User: The target is a plasmid stabilization protein from Verrucomicrobiaceae: MLPAVFHQEAIQELEEAVVWYAERSPRVAARFQEAIEAGVRSAQEHPERHAFLRQTGKRAVRLDRYPYLIVYEQHPGHIWINAIAHEKRHPDYWLGREL

The starting binder is a nanobody: QVQLQESGGGLVQAGGSLRLSCAASGSSISNSLVGWYRQAPGKEREQVAGIDSGGSAAYADSVKGRFTISRDNDTVYLQMNSLKPEDTAVYYCAAYVQIRGSTWWYAAYWGQGTQVTVSS

Co-folded model of the target and the binder:
Amino acid sequence: MLPAVFHQEAIQELEEAVVWYAERSPRVAARFQEAIEAGVRSAQEHPERHAFLRQTGKRAVRLDRYPYLIVYEQHPGHIWINAIAHEKRHPDYWLGREL
Amino acid sequence: QVQLQESGGGLVQAGGSLRLSCAASGSSISNSLVGWYRQAPGKEREQVAGIDSGGSAAYADSVKGRFTISRDNDTVYLQMNSLKPEDTAVYYCAAYVQIRGSTWWYAAYWGQGTQVTVSS
């Protein structure tokens, strides 16, 4: 299973989303966090199995019950998590993220 | 806090070799995931090699068989053989900080880089 390396802004997005759900329901926030952890694990175990996100050159894990994508690409020896992105947001804001 | 310093860059003829070093000070990186990256003018920074704390190495396809990453305590090396003009770039090392147990990391420390120039 490959390590997952997060862009700093992707970690911030995850934390913000967890807080947003927690303000509405701590139980939903916990389930959201579990869904993210499972999605990241899936990408760590099977990095080539998730579809490419259009013309971005990056793959995404689509969460079943939440409007979020885990946007990643495979690097030597790890996966790079570029964004924890809300489905409705335009990808322009994370496409320019660099190492 | 960790400071990373790359060394070993320079000018070399195509087909030649260089050995880069990445030395850590302040705190140890012996348990860190470490990567070597490069950036050529007008290009995005790309990872060329990575090594975990146990010494398991991985490489970009463009350098496989020519580059070897290794580590010895708080120093990480990149042996570059059969160099090509396309390898010309500033080379950086990066060390990552672990979060949420043993499998999640984020990029925390970067060196200032060392120039590698390969002449034809």

How does it sit?

Model: All structures and effects here are computed predictions, judged at the interface, rather than measurements. Numbering runs sequentially along each chain. The binder's CDR3 loop pairs its backbone with the target strand at Ala4 and Phe6, while its Arg100 forms a salt bridge with target Glu37. Framework residues Tyr37 and Trp110 rest on target Leu99, and Gln47 on target Pro76.

User: Binder Leu33, in CDR1, packs against target Pro3. Does L33V cost us any binding?

Model: Yes, a large loss is predicted. No reliable pose emerges, so the reason is uncertain, but valine may be too short to reach Pro3.

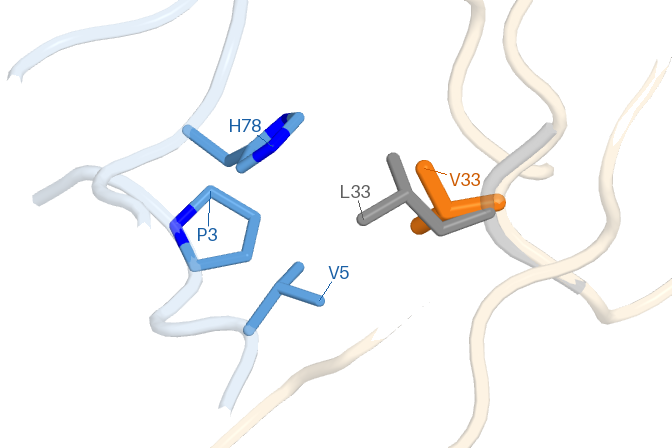
L33V laid onto the earlier pose near Pro3, Val5 and His78, with the old side chain gray, the new one orange and target residues blue. Here and below, any dashes link polar atoms that lie close in one sampled model; the discussion ignores those that don't recur across predictions.

User: Binder Tyr96, in CDR3, lies against target Val5. Does Y96W leave affinity intact?

Model: No, predicted affinity drops sharply. Tryptophan touches Val5 and His78, and binder Gln47 gains a hydrogen bond to His78, so the contacts don't explain the drop.

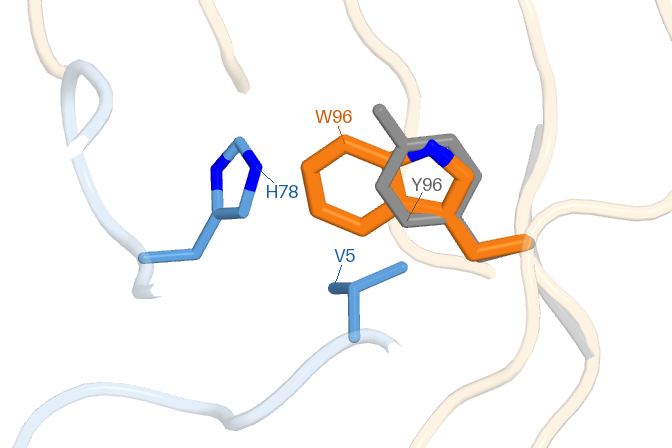
Y96W with target Val5 and His78.

User: Binder Tyr106, in CDR3, packs against target Phe6. If we swap in Y106F, does the binder hold on differently?

Model: Yes, its modelled hold is far weaker. The pose shifts: Phe106 lies on target Pro3 and Val5 and pairs its backbone with Ala4 and Phe6, while the binder loses its Pro76 contacts. Without the hydroxyl, the ring may prefer a greasier spot and pull the loop out of register.

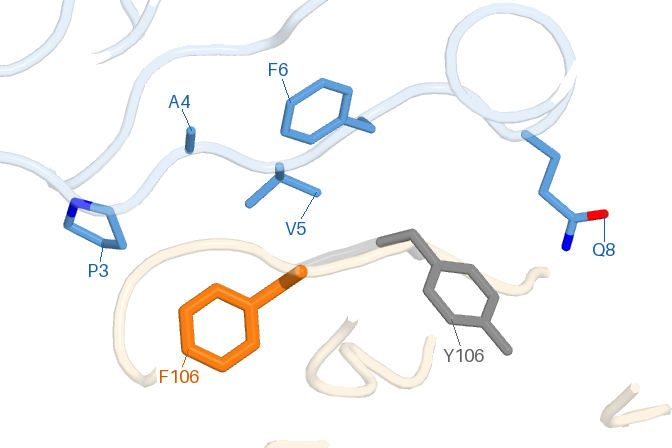
Y106F with target Pro3, Ala4, Val5 and Phe6.

User: After Y106S, which removes that ring from Phe6, how well does it bind?

Model: Better, by prediction, so this mutant becomes the running best. Serine only grazes target Val5, Phe6 and Gln8. Removing the ring may let the neighboring backbone settle against the strand.

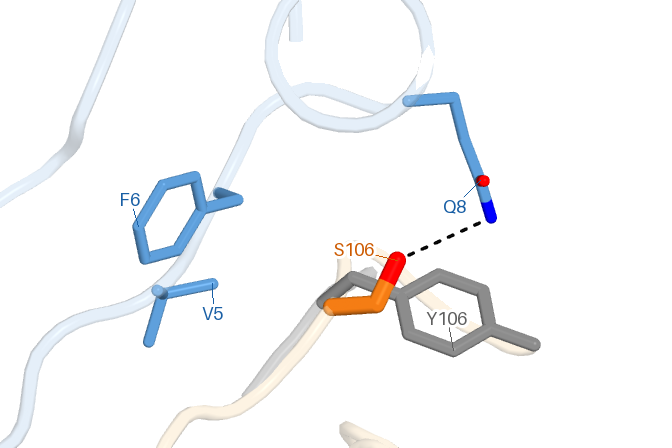
Y106S with target Val5, Phe6 and Gln8.

User: Does trading those light contacts for a long side chain, S106R, cost anything?

Model: No, predicted binding holds, and serine stays. Arginine reaches target Ile11, but binder Ala107 loses its packing on Trp80 and its backbone hydrogen bonds to Phe6 and Gln8. Gain and loss may cancel.

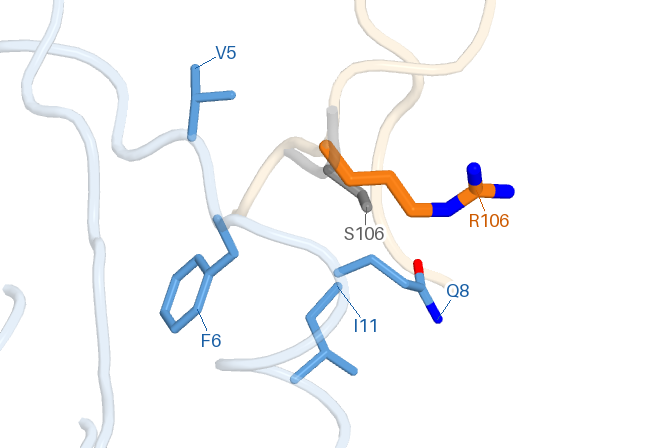
S106R with target Val5, Phe6, Gln8 and Ile11.

User: Binder Ser102, in CDR3, has no steady contact, and Ser106 skims the strand. Do S102T and S106W together leave affinity intact?

Model: No, computed affinity drops. Thr102 makes no lasting contact, Trp106 leans on target Gln8, and Ala107 loses the same contacts as with arginine. The bulky ring may be responsible, though neither edit is tested alone.

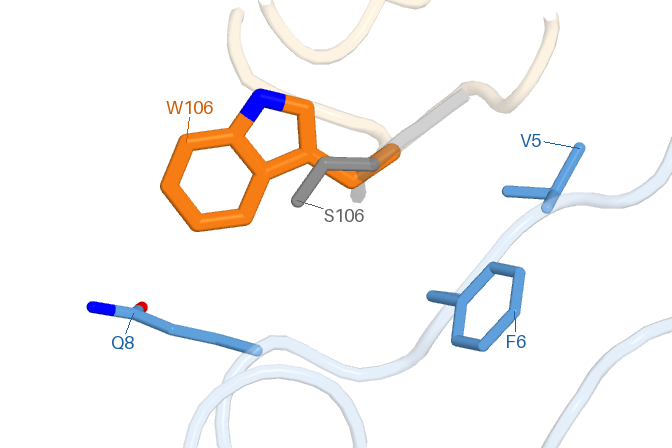
S106W with target Val5, Phe6 and Gln8.

User: Binder Ser53, in CDR2, has no steady contact, while Ala107, in CDR3, bonds to Phe6 and Gln8 and touches Trp80. With S53D and A107L, is the hold different?

Model: Yes, it is predicted to hold better, and both edits enter the running best. Asp53 has no steady partner, and Leu107 packs on target Trp80 without those backbone bonds. A larger hydrophobic side chain plausibly covers the indole better, but the credit can't be separated.

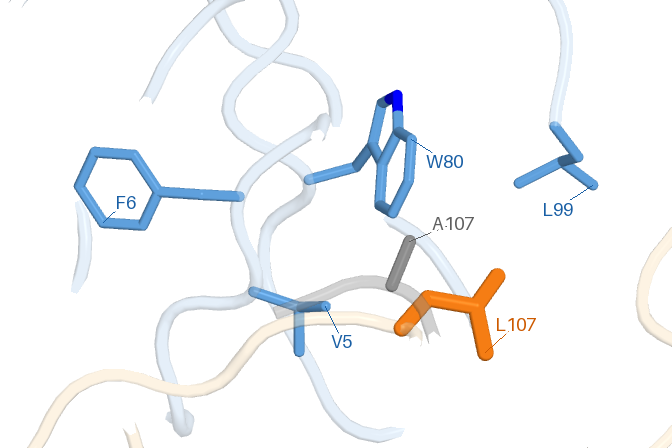
A107L with target Val5, Phe6, Trp80 and Leu99.

User: Binder Ala108, in CDR3, just brushes target Gln8. After A108N, how well does it bind?

Model: Probably about as well as before, so alanine stays. In the model, asparagine also just brushes Gln8, apparently finding no partner for its amide.

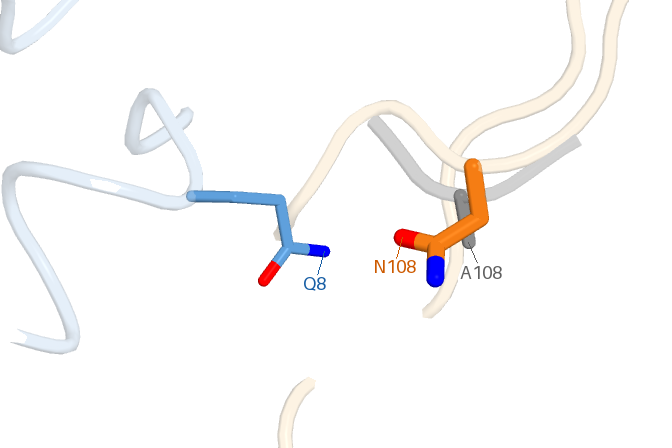
A108N with target Gln8.

User: In the running best, Tyr96 touches both Val5 and His78. Does Y96I cost us anything?

Model: No, binding is expected to hold, and tyrosine stays. Isoleucine keeps Val5 but gives up His78, while binder Trp105 gains packing on target Ala4, perhaps compensating.

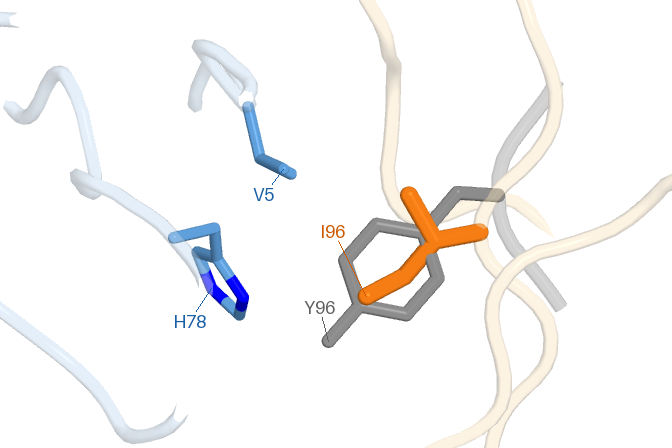
Y96I with target Val5 and His78.

User: Binder Ile99, in CDR3, rests on target Ile11. Does I99L leave affinity intact?

Model: Yes, predicted affinity is intact, and isoleucine stays. Leucine meets Ile11 too, suggesting this hydrophobic contact tolerates either branching pattern.

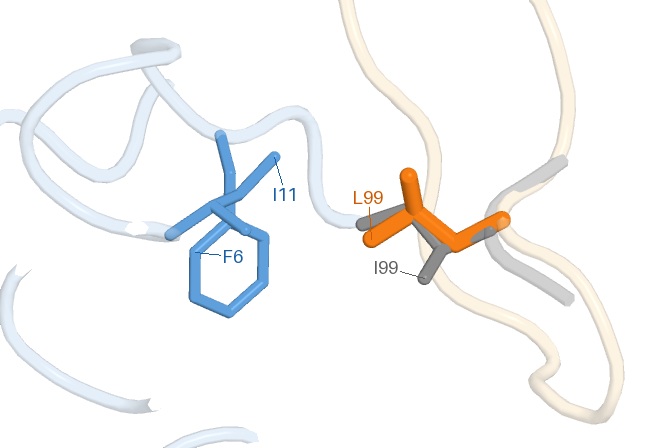
I99L with target Phe6 and Ile11.

User: Binder Tyr59, in CDR2, grazes target Pro76. If we swap in Y59F, does the hold change?

Model: Not really; it is modelled about the same and isn't kept. Phenylalanine is equally peripheral, so the hydroxyl seems to contribute little.

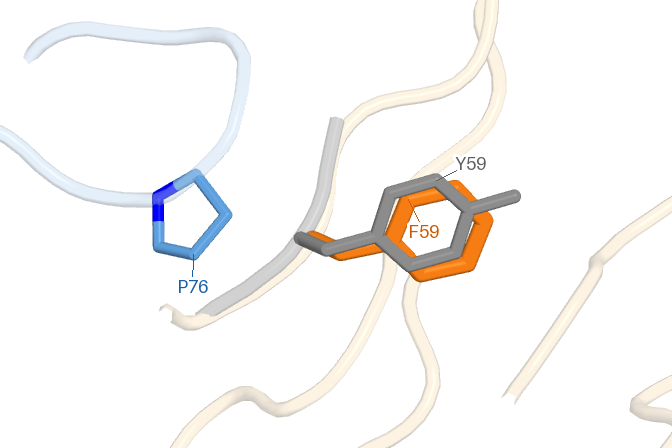
Y59F with target Pro76.

User: Tyr96 touches Val5 and His78, and binder Trp105, in CDR3, packs on Val5 with backbone bonds to Ala4 and Phe6. After Y96I plus W105F, how well does it bind?

Model: Probably far less well, and the prediction finds no dependable pose. Y96I alone is tolerated, which points to W105F or the combination. The large indole may support the strand pairing.

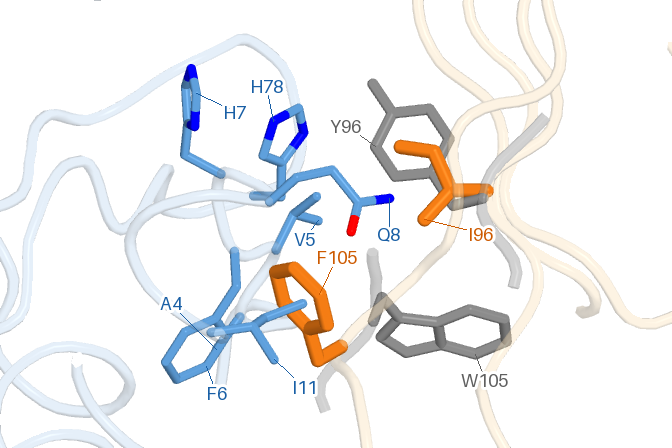
W105F and Y96I laid onto the earlier pose near target Ala4, Val5, Phe6 and His78.

User: Leu33 covers Pro3, and Tyr96 covers Val5 and His78. Do L33G and Y96K together cost us binding?

Model: Yes, the predicted loss is large, with no trustworthy pose. Glycine removes a hydrophobic side chain and lysine brings charge toward Val5; either could be responsible.

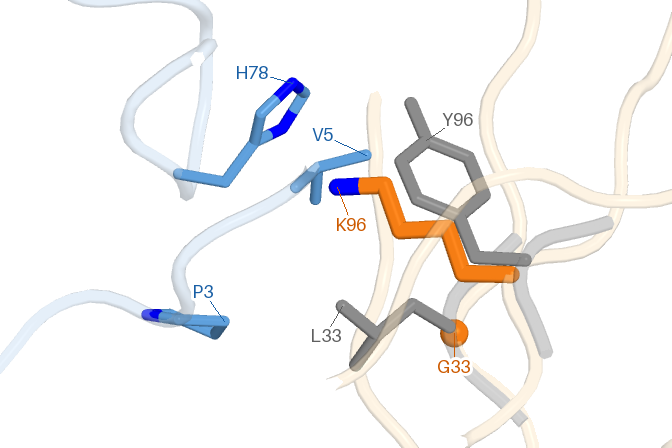
Y96K and L33G laid onto the earlier pose near target Pro3, Val5 and His78.

User: Does Y96L, replacing that same ring on Val5 and His78, leave affinity intact?

Model: No, computed affinity falls steeply. Leucine keeps only Val5, and binder Gln47 gains a hydrogen bond to His78, as with tryptophan. Isoleucine also keeps only Val5 yet is tolerated, so exact shape may matter; the contacts don't settle it.

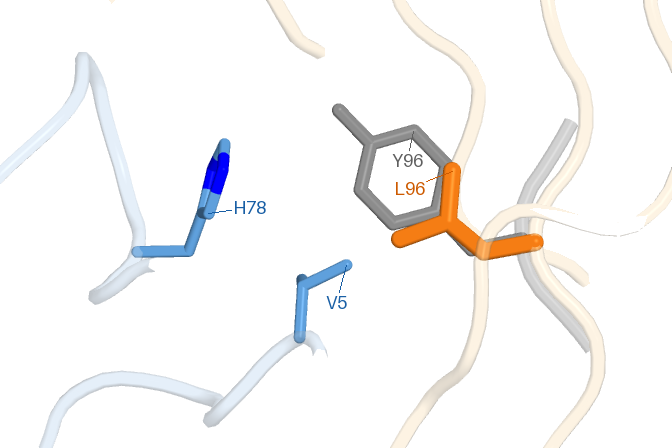
Y96L with target Val5 and His78.

User: Binder Trp104, in CDR3, nestles among target Phe6, Leu14, Glu37 and Val40. With W104N, does it hold differently?

Model: Yes, it is predicted to lose much of its hold. The pose shifts, with Asn104 lying on target Pro3 and bonding to the Ala4 backbone. Binder Leu33 leaves Pro3 and Tyr37 leaves Leu99. A small polar side chain probably can't anchor the loop in that largely hydrophobic pocket.

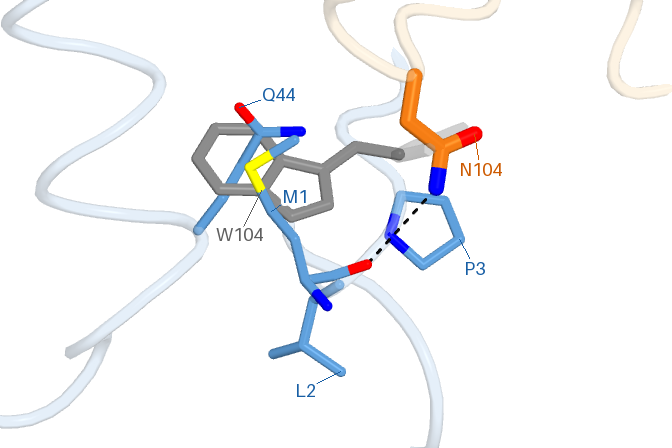
W104N, with the old binder laid onto the new pose, near target Met1, Leu2, Pro3 and Gln44.

User: In the running best, Ser106 hydrogen-bonds to target Gln8. After S106R in this background, how well does it bind?

Model: Better, according to the prediction, and arginine joins the running best. It again packs on target Ile11, presumably through its long aliphatic stem. With Leu107 in place, the backbone bonds it disrupted earlier are already gone, which may explain why it now helps.

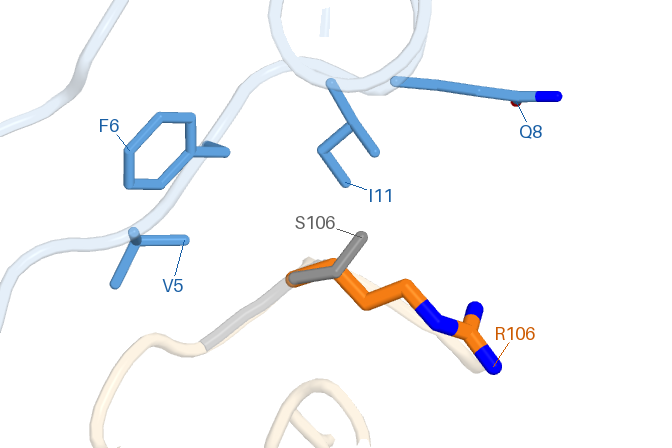
S106R with target Val5, Phe6, Gln8 and Ile11.

User: Binder Gly50, in CDR2, is in faint contact with target Pro76. Does G50R cost us anything?

Model: Yes, predicted binding suffers badly. Arginine hydrogen-bonds to target His78 and packs on it and Leu99, but the pose shifts, pulling binder Leu33 off Pro3, and Tyr37 and Arg45 off Leu99. There is probably no room for so large a side chain.

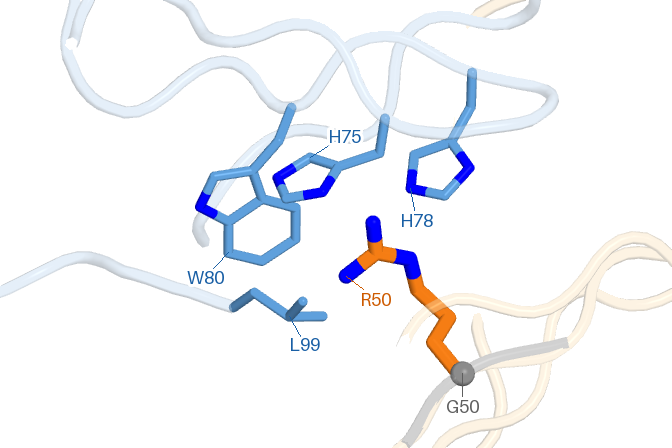
G50R, with the old binder laid onto the new pose, near target His75, His78, Trp80 and Leu99.

User: Trp104 sits among Phe6, Leu14, Glu37 and Val40. Does W104Y leave affinity intact?

Model: Yes, modelled affinity is intact, and tryptophan stays. Tyrosine keeps Phe6 and Val40 and adds Ala4, while losing Leu14 and Glu37. An aromatic ring seems enough to occupy the pocket.

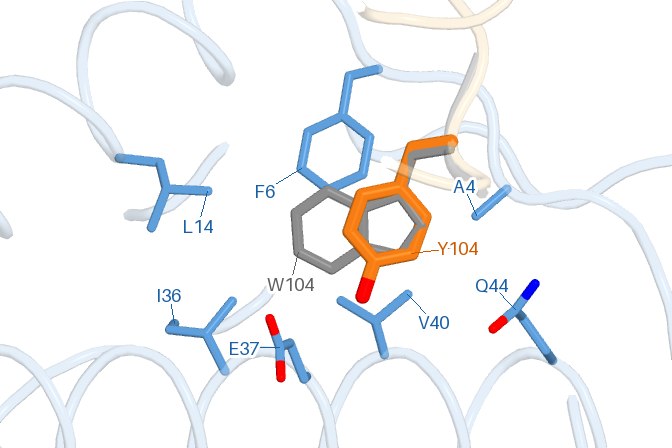
W104Y with target Ala4, Phe6, Leu14, Glu37 and Val40.

User: Which design comes out best overall?

Model: The one carrying S53D, S106R and A107L, which has a confidently modelled interface and is predicted to bind far better than the start: QVQLQESGGGLVQAGGSLRLSCAASGSSISNSLVGWYRQAPGKEREQVAGIDDGGSAAYADSVKGRFTISRDNDTVYLQMNSLKPEDTAVYYCAAYVQIRGSTWWRLAYWGQGTQVTVSS

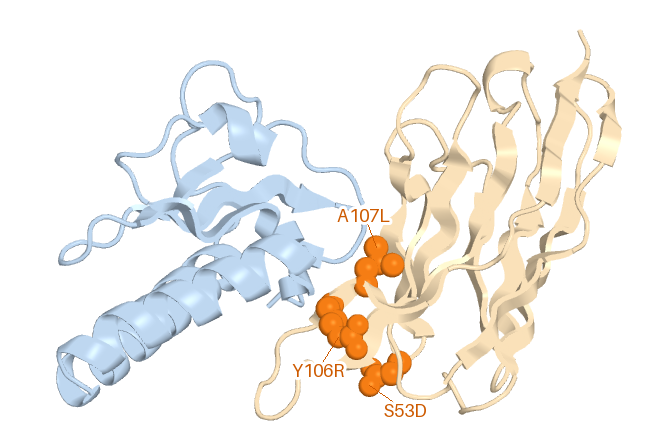
The whole final complex, with the target pale blue, the binder pale orange and side chains that differ from the start as orange spheres.

User: So what does this target want from a binder?

Model: The predictions favor a CDR3 that pairs its backbone with target Ala4 and Phe6 through Trp105, with tryptophan or tyrosine at binder position 104 in the pocket by Phe6 and Val40. Around that, they favor hydrophobic cover: Leu33 on target Pro3, tyrosine or isoleucine at 96 on Val5, and isoleucine or leucine at 99 on Ile11. Leu107 on target Trp80, introduced together with Asp53, appears to let Arg106 add useful packing on Ile11. The framework's contacts with target Pro76 and Leu99 look worth preserving, while the edits at binder positions 59 and 108 change little.

They disfavor shortening Leu33, a bulky residue at 50, tryptophan or leucine at 96, a small polar residue at 104, and probably aromatic rings at 106 or a smaller ring at 105. New contacts are no reason to keep an edit if they come with a displaced pose.